The target is a HAD domain-containing protein from Herbaspirillum.

Target sequence: MNVLFLDIDGVLNGYRSLIGLGAYPHAVKEDQRERFDWVAVGMIRRVCEECDVSIVLSSSWRIGMDNTHEIANFLDLPIIDKTPYHNDRNSCRGYEIADWLMCNLHERYAIIDDDSDMLPDQKPYFVQTEHKNGMQVEHYLKLRRIFGNPDKSLEKSCNLTFLEGE

Starting nanobody, numbered sequentially along the chain: EVQLQASGGGLVQPGGSLRLSCAASGITSPFQLTSWYRQAPGKQREVVATISKKDSTVYQDSVEGRFTISRDMAKNTVYLQMNSLKPEDTAVYFCNAFLFRGYVEEYWGQGTQVTVSS

Predicted complex (target, then binder):
């Protein structure tokens, strides 16, 4: 099983989509549907389809919403679980992800997030977005490489070089 | 209504084999994931093996090389072939599946007891 740890803010939205769409999304509600970057959502869906990936939600959106299935259904993404929440000032996103990995089966994993709060051994599998843009083509291509299904022709067309598994 | 029915448990001696079956009814599309879990007395439920929609498989370290998860699409059934059984494999085994087709639903089968007695 291949697993993508998915953040929402700074991945499926950002300043680019705020400017173009007029607002940030704060909930998976129909009146906020137009506030998501649906191109970014589509790229995540394509990674999941092409690389046989299921999603584990690592976003702060997983807190206070009883709701992995609600988010999955709204975004039309294969979100099957969420990372545990550590309500501890000394915790970080990386520890929450590590706890999930320790208790659950996986073959390959990747993390997509705009924050840098990952553990050192997670960094080779971490695709960091910039909050201003959210998910872009270079992040899609890197995810495909991490999952062992690179799009080499598109990588060449985009003039991109990746450190892992070149 | 989607239902999972787990079967094939029993009593075996160490070194023996069993084949567990997880038969699905009421589905219109393949599961995104199907997994076997087990729970020994006094322990937490743990995942043993998983098979993806594209037949990619992963195993818990303690069973890799001894257990094989497989799928028969015509019968909507996932199997766990358990070989070289050890007393520590004694548990109730459960099948779990995720269906994804514009929404996600999770299903659990009833448990089937596996006992490996020396």
């Amino acid at each position: 099983m291949n697993v993508l740890f998915l953040d929402i803010d700074g991945v499926l939205n950002g300043y680019r989509s705020l400017i173009g769409l007029g607002a940030y999304p704060h909930a998976v509600k129909e009146d906020q549907r137009e506030r998501f970057d649906w191109v970014a959502v589509g790229m995540i869906r394509r990674v999941c389809e092409e690389c046989d990936v299921s999603i584990v939600l690592s976003s702060s959106w997983r807190i206070g919403m009883d709701n992995t299935h609600e988010i999955a259904n709204f975004l039309d993404l294969p979100i099957i679980d969420k990372t545990p929440y550590h309500n501890d000032r000394n915790s970080c996103r990386g520890y929450e992800i590590a706890d999930w990995l320790m208790c659950n089966l996986h073959e390959r994993y990747a993390i997509i997030d705009d924050d840098s709060d990952m553990l050192p051994d997670q960094k080779p599998y971490f695709v960091q977005t910039e909050h201003k843009n959210g998910m872009q083509v270079e992040h899609y291509l890197k995810l495909r490489r991490i999952f062992g299904n690179p799009d080499k022709s598109l990588e060449k067309s985009c003039n991109l070089t990746f450190l892992e598994g070149e | 209504e989607v239902q999972l029915q787990a079967s094939g448990g029993g009593l075996v001696q160490p070194g023996g084999s069993l084949r567990l079956s997880c038969a699905a009814s009421g589905i219109t599309s393949p599961f995104q994931l199907t997994s076997w879990y087990r729970q020994a007395p006094g322990k937490q439920r743990e995942v043993v093996a998983t098979i993806s929609k594209k037949d990619s498989t992963v195993y818990q370290d303690s069973v890799e090389g001894r257990f094989t998860i497989s799928r028969d699409m015509a019968k909507n059934t996932v199997y766990l072939q358990m070989n070289s059984l050890k007393p520590e494999d004694t548990a109730v085994y459960f099948c779990n599946a995720f269906l994804f087709r514009g929404y996600v639903e999770e299903y659990w089968g009833q448990g089937t007891q596996v006992t490996v007695s020396s």

All structures and effects on binding described here are computed predictions, not measurements.

The first trial mutates the binder from L to F at position 33 in CDR1 and from S to H at position 56 in CDR2. Upon these mutations, the complex is predicted to form far less readily. L33 originally rests against target M1 and I80, and S56 hydrogen-bonds to target E107, but the variant cannot be placed reliably. Either larger side chain might crowd the interface, and neither is kept.

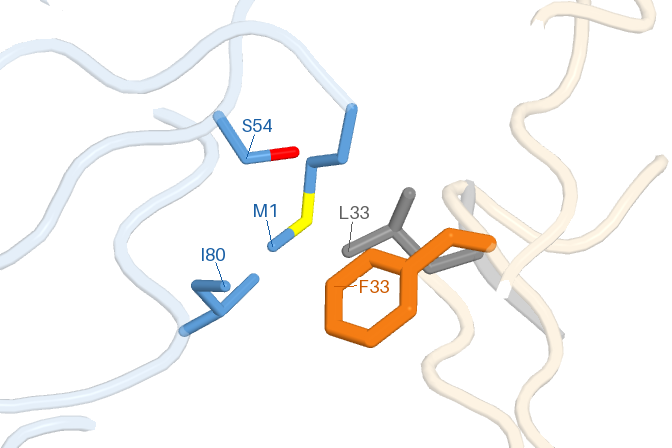
L to F at position 33 near target M1, S54 and I80, with the old side chain gray, the new one orange and target residues blue. Each close-up shows one of several predicted models, with close polar atoms joined by dashes; the description keeps to bonds found in a majority of the models.

The second trial combines Q to P at position 32 with L to F at position 33. By the model's reckoning, this variant binds far more weakly than the starting design, and its position on the target is uncertain. Proline cannot reproduce the side-chain hydrogen bond from Q32 to target S54, and it constrains the CDR1 backbone. F33, shared with the first trial, is also suspect but is not isolated.

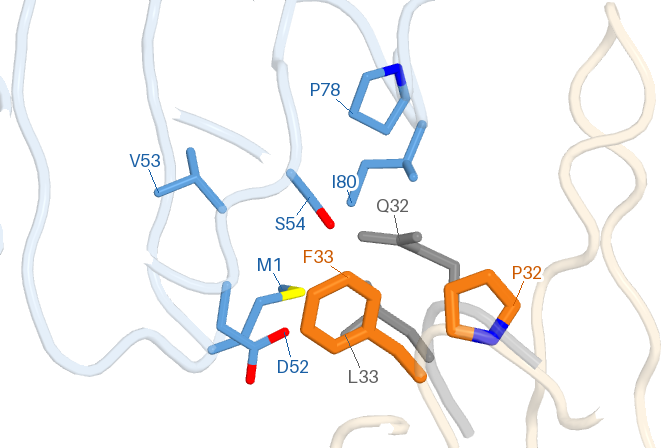
Q to P at position 32 and L to F at position 33, with target residues including M1, S54 and I80.

Following Y to L at position 103 in CDR3, the complex is predicted to be less stable. Y103 lies against N73 on a target helix, whereas the leucine variant has no dependable binding geometry. A flat ring may suit this polar surface better than a branched aliphatic group, and tyrosine stays.

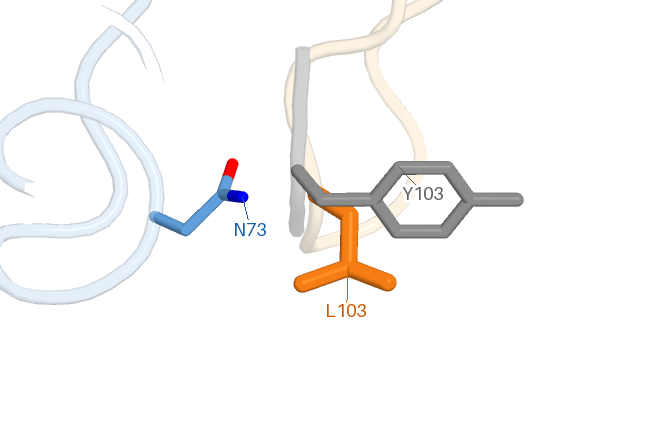
Y to L at position 103, beside target N73.

In the next trial, S to E at position 29 in CDR1 renders the binder stickier toward the target in the prediction. Neither residue makes a lasting contact with the target, so contacts do not explain the gain. E29 is carried forward.

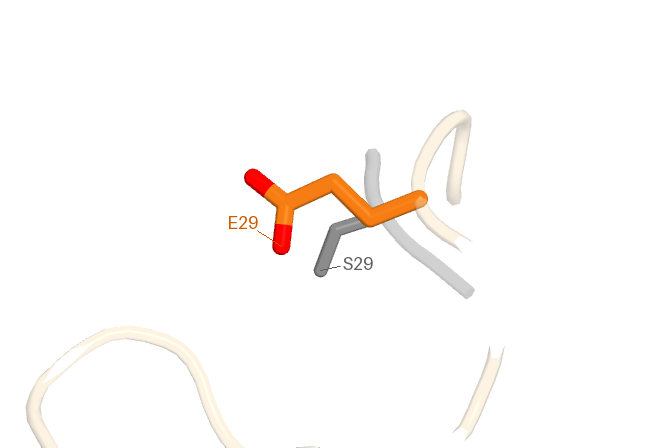
S to E at position 29, with no target residue close enough to be drawn.

Upon Q to Y at position 32 and S to T at position 52 in CDR2, the complex is expected to form more readily. Q32 hydrogen-bonds to target S54, while Y32 bonds to the backbone of V53 and lies against V53, S54 and P78. T52 preserves serine's hydrogen bond to target D52 and adds packing against M1 and D52, although binder Y103 loses touch with N73. Both mutations plausibly help by adding nonpolar surface while retaining a polar group. Their shares cannot be separated, and both enter the best design so far.

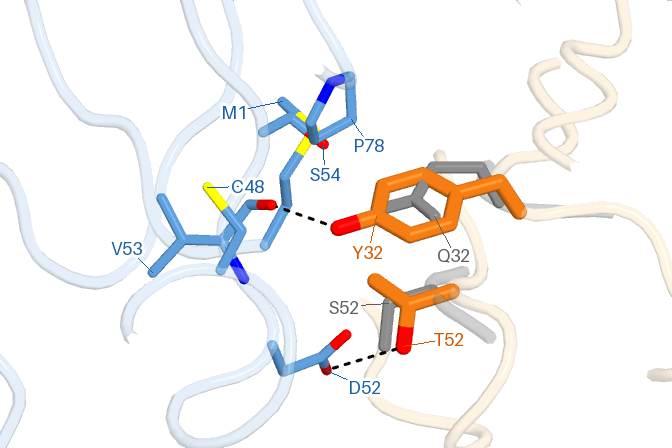
Q to Y at position 32 and S to T at position 52, with target residues including M1, D52, V53, S54 and P78.

By the model's estimate, the variant with G to M at position 102 in CDR3 is a weaker binder than the best design so far. Both residues only graze target D76, and binder Y103 even regains its contact with N73, so the contacts leave the loss unexplained. The loop may need the flexibility of glycine, which is retained.

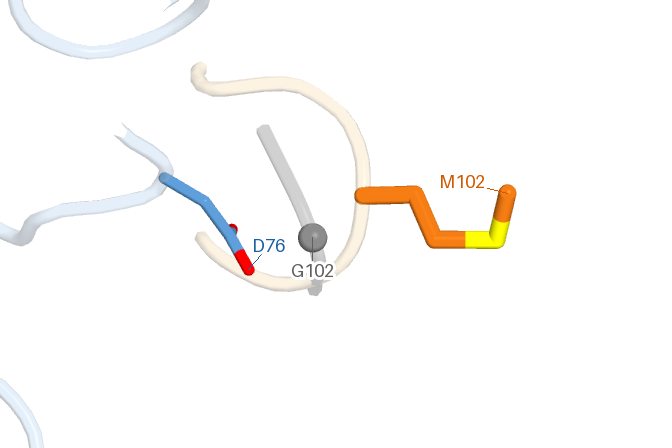
G to M at position 102, near target D76.

Following S to P at position 56, the modelled complex is far less stable and has no well-defined arrangement. Proline removes the hydroxyl that bonds to target E107 and restricts the CDR2 backbone. Either effect could account for the loss, and serine stays.

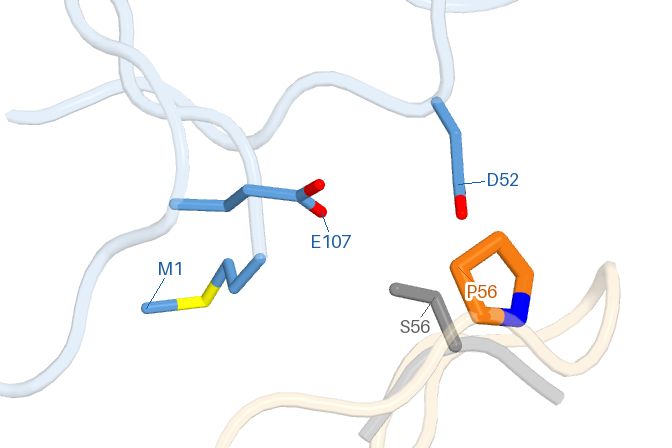
S to P at position 56, with target M1, D52 and E107.

Together, L to R at position 33 and V to I at position 104 in CDR3 make the binder much less sticky in the prediction, with no reliable placement on the target. Arginine brings a long, charged side chain to the nonpolar patch of target M1 and I80. V104 sits against target A72 and hydrogen-bonds through its backbone to N73, an arrangement that isoleucine could in principle preserve. Arginine thus seems the likelier cause, but this is untested and both are discarded.

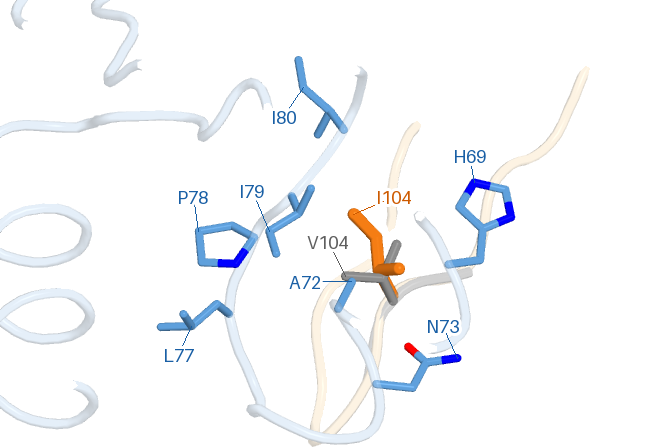
V to I at position 104, with target residues including A72 and N73.

Upon L to S at position 33 and F to G at position 100 in CDR3, the complex is computed to form far less readily, and its geometry becomes uncertain. Serine is probably too small and polar to cover target M1 and I80, while glycine removes the ring lying across target D76, L77 and P78. Either could be costly, and neither is adopted.

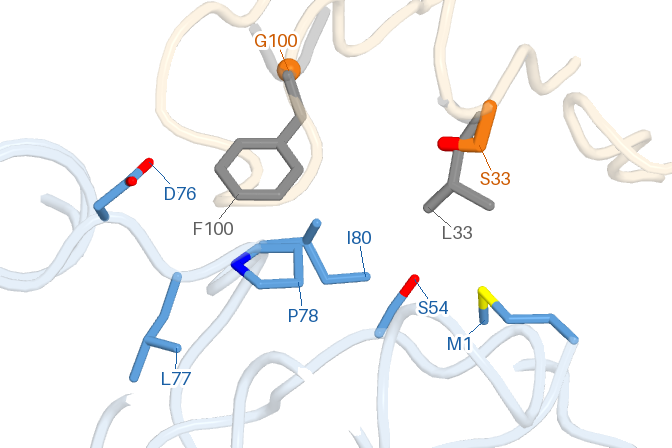
L to S at position 33 and F to G at position 100, laid onto the earlier design's pose, with target residues including M1, D76, P78 and I80.

The next variant carries Y to N at position 32 and S to T at position 56, and the model judges it a weaker binder than the best design so far. N32 holds none of tyrosine's contacts with target V53, S54 and P78, and T56 merely brushes M1 and E107 in place of serine's hydrogen bond. Elsewhere, binder T52 no longer packs against target D52, K54 loses its bond to the target E49 backbone, and F100 leaves target L77. Framework V47 gains contact with target N104, but the interface appears to loosen overall. The loss cannot be assigned to either mutation, and both are dropped.

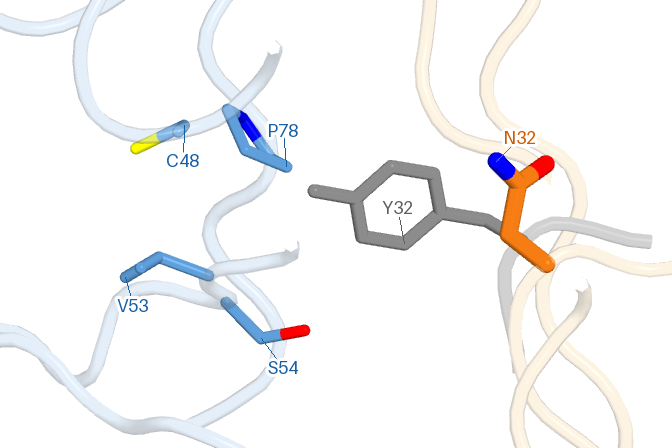
Y to N at position 32, with target C48, V53, S54 and P78.

Following L to Q at position 33 alone, the complex is predicted to be less stable. Glutamine gives up leucine's packing against target M1 and I80 and instead hydrogen-bonds to S54. The polar contact apparently does not repay the lost hydrophobic one, so leucine remains.

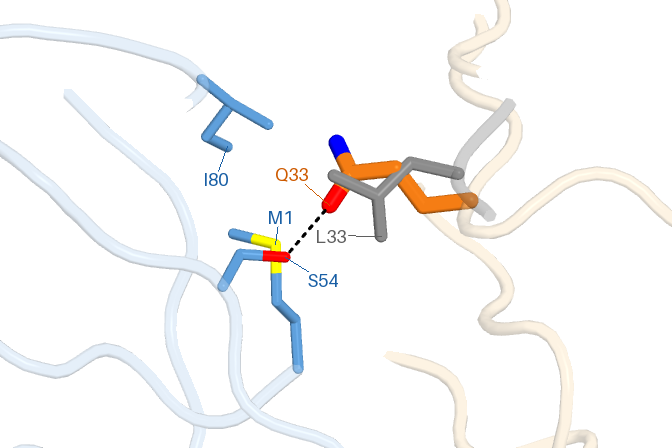
L to Q at position 33, with target M1, S54 and I80.

In a further trial, L to D at position 33 leaves the binder far less sticky in the calculation, without a trustworthy bound position. Burying a short, charged side chain against target M1 and I80 would strip away its water with little in return, which may explain why aspartate fares worse than neutral glutamine. Leucine is again retained.

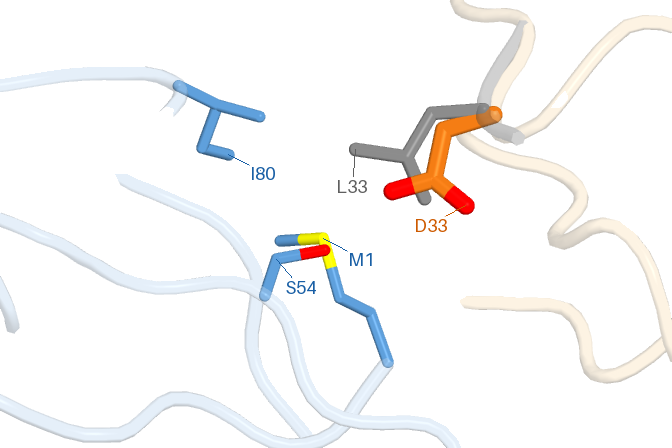
L to D at position 33, laid onto the earlier design's pose, with target M1, S54 and I80.

Upon E to H at position 106 in CDR3, the complex is expected to form about as readily as before. E106 touches and hydrogen-bonds to target H69, whereas H106 only skims I80. The interaction with H69 therefore seems to contribute little, perhaps because water competes for it. With no clear gain, E106 stays.

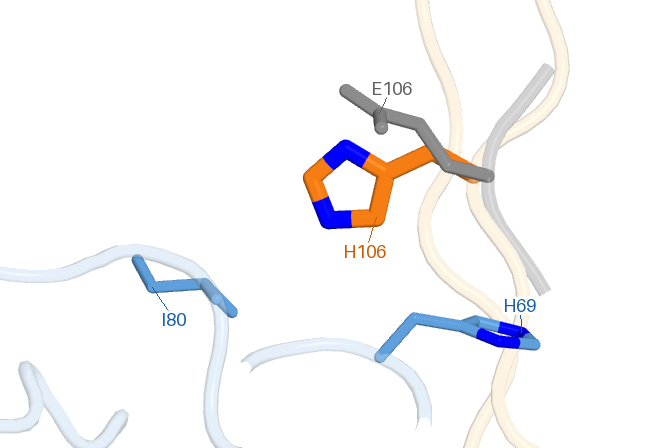
E to H at position 106, with target H69 and I80.

By the model's account, F to E at position 98 in CDR3 gives a far weaker binder than the best design so far, and one that cannot be positioned with confidence. F98 presses against target I80, which binder L33 also touches. As with aspartate at position 33, a carboxylate is probably a poor partner for this hydrocarbon side chain, and the mutation is set aside.

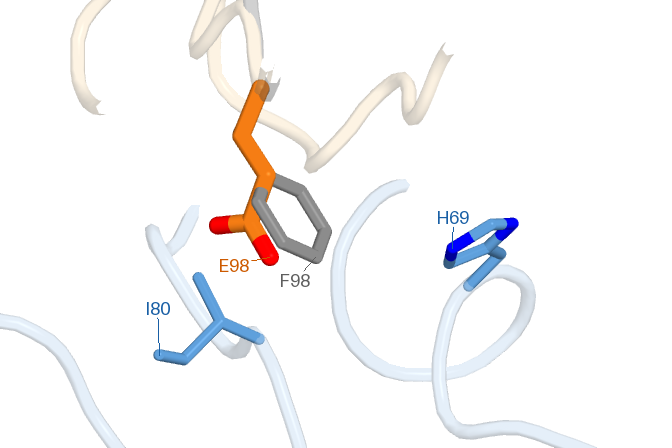
F to E at position 98, laid onto the earlier design's pose, with target H69 and I80.

Following F to Y at position 100, the complex is predicted to be far more stable. The ring still lies across target D76, L77 and P78, and the residue now hydrogen-bonds to D76, including its backbone. Binder Y103 also recovers its contact with N73. The added hydroxyl probably engages the polar part of this target loop without sacrificing packing, and Y100 is kept.

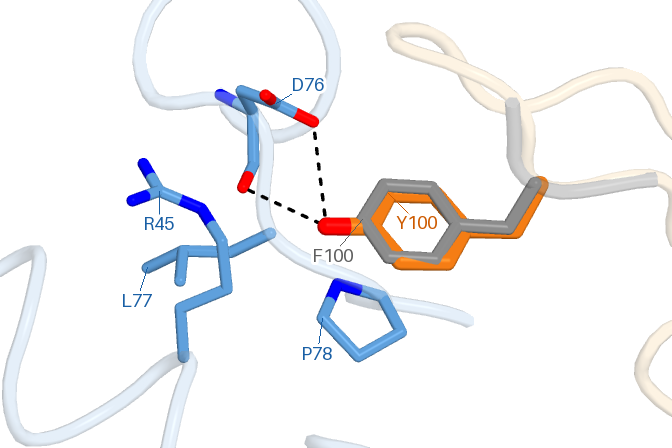
F to Y at position 100, with target R45, D76, L77 and P78.

This variant is the best overall, carrying E29, Y32, T52 and Y100. It is predicted to bind far better than the starting design, through a confidently modelled interface.

Final sequence: EVQLQASGGGLVQPGGSLRLSCAASGITEPFYLTSWYRQAPGKQREVVATITKKDSTVYQDSVEGRFTISRDMAKNTVYLQMNSLKPEDTAVYFCNAFLYRGYVEEYWGQGTQVTVSS

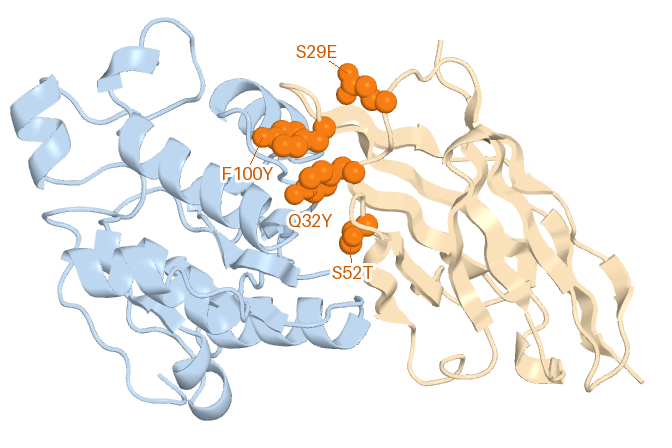
The whole final complex, with the target pale blue, the binder pale orange and side chains that differ from the start as orange spheres.

Against this target, the predictions favor hydrophobic cover of M1 and I80, supplied by binder L33 and F98. Around it, they favor side chains that both pack and hydrogen-bond: Y100 on the target loop from D76 to P78, and, supported only as a pair, Y32 at the target V53 and S54 strand and T52 at target D52. Binder Y103 and V104 meet the helix bearing A72 and N73, with tyrosine preferred to leucine at 103. Binder K54 reaches target E49 and D52, and V47 and V58 rest against L105, though these positions are untested. Glutamate is preferred to serine at binder position 29 for reasons the contacts do not reveal, and position 106 tolerates histidine.

The predictions argue against polar or charged residues at binder position 33, glutamate at 98 and methionine at 102. They also disfavor proline at 56, where serine is the safest choice even though its bond to target E107 is not among the final design's contacts. Phenylalanine at 33 is doubtful, though only tried alongside other mutations. Overall, hydrogen bonds are favored where they add to existing packing rather than replace it.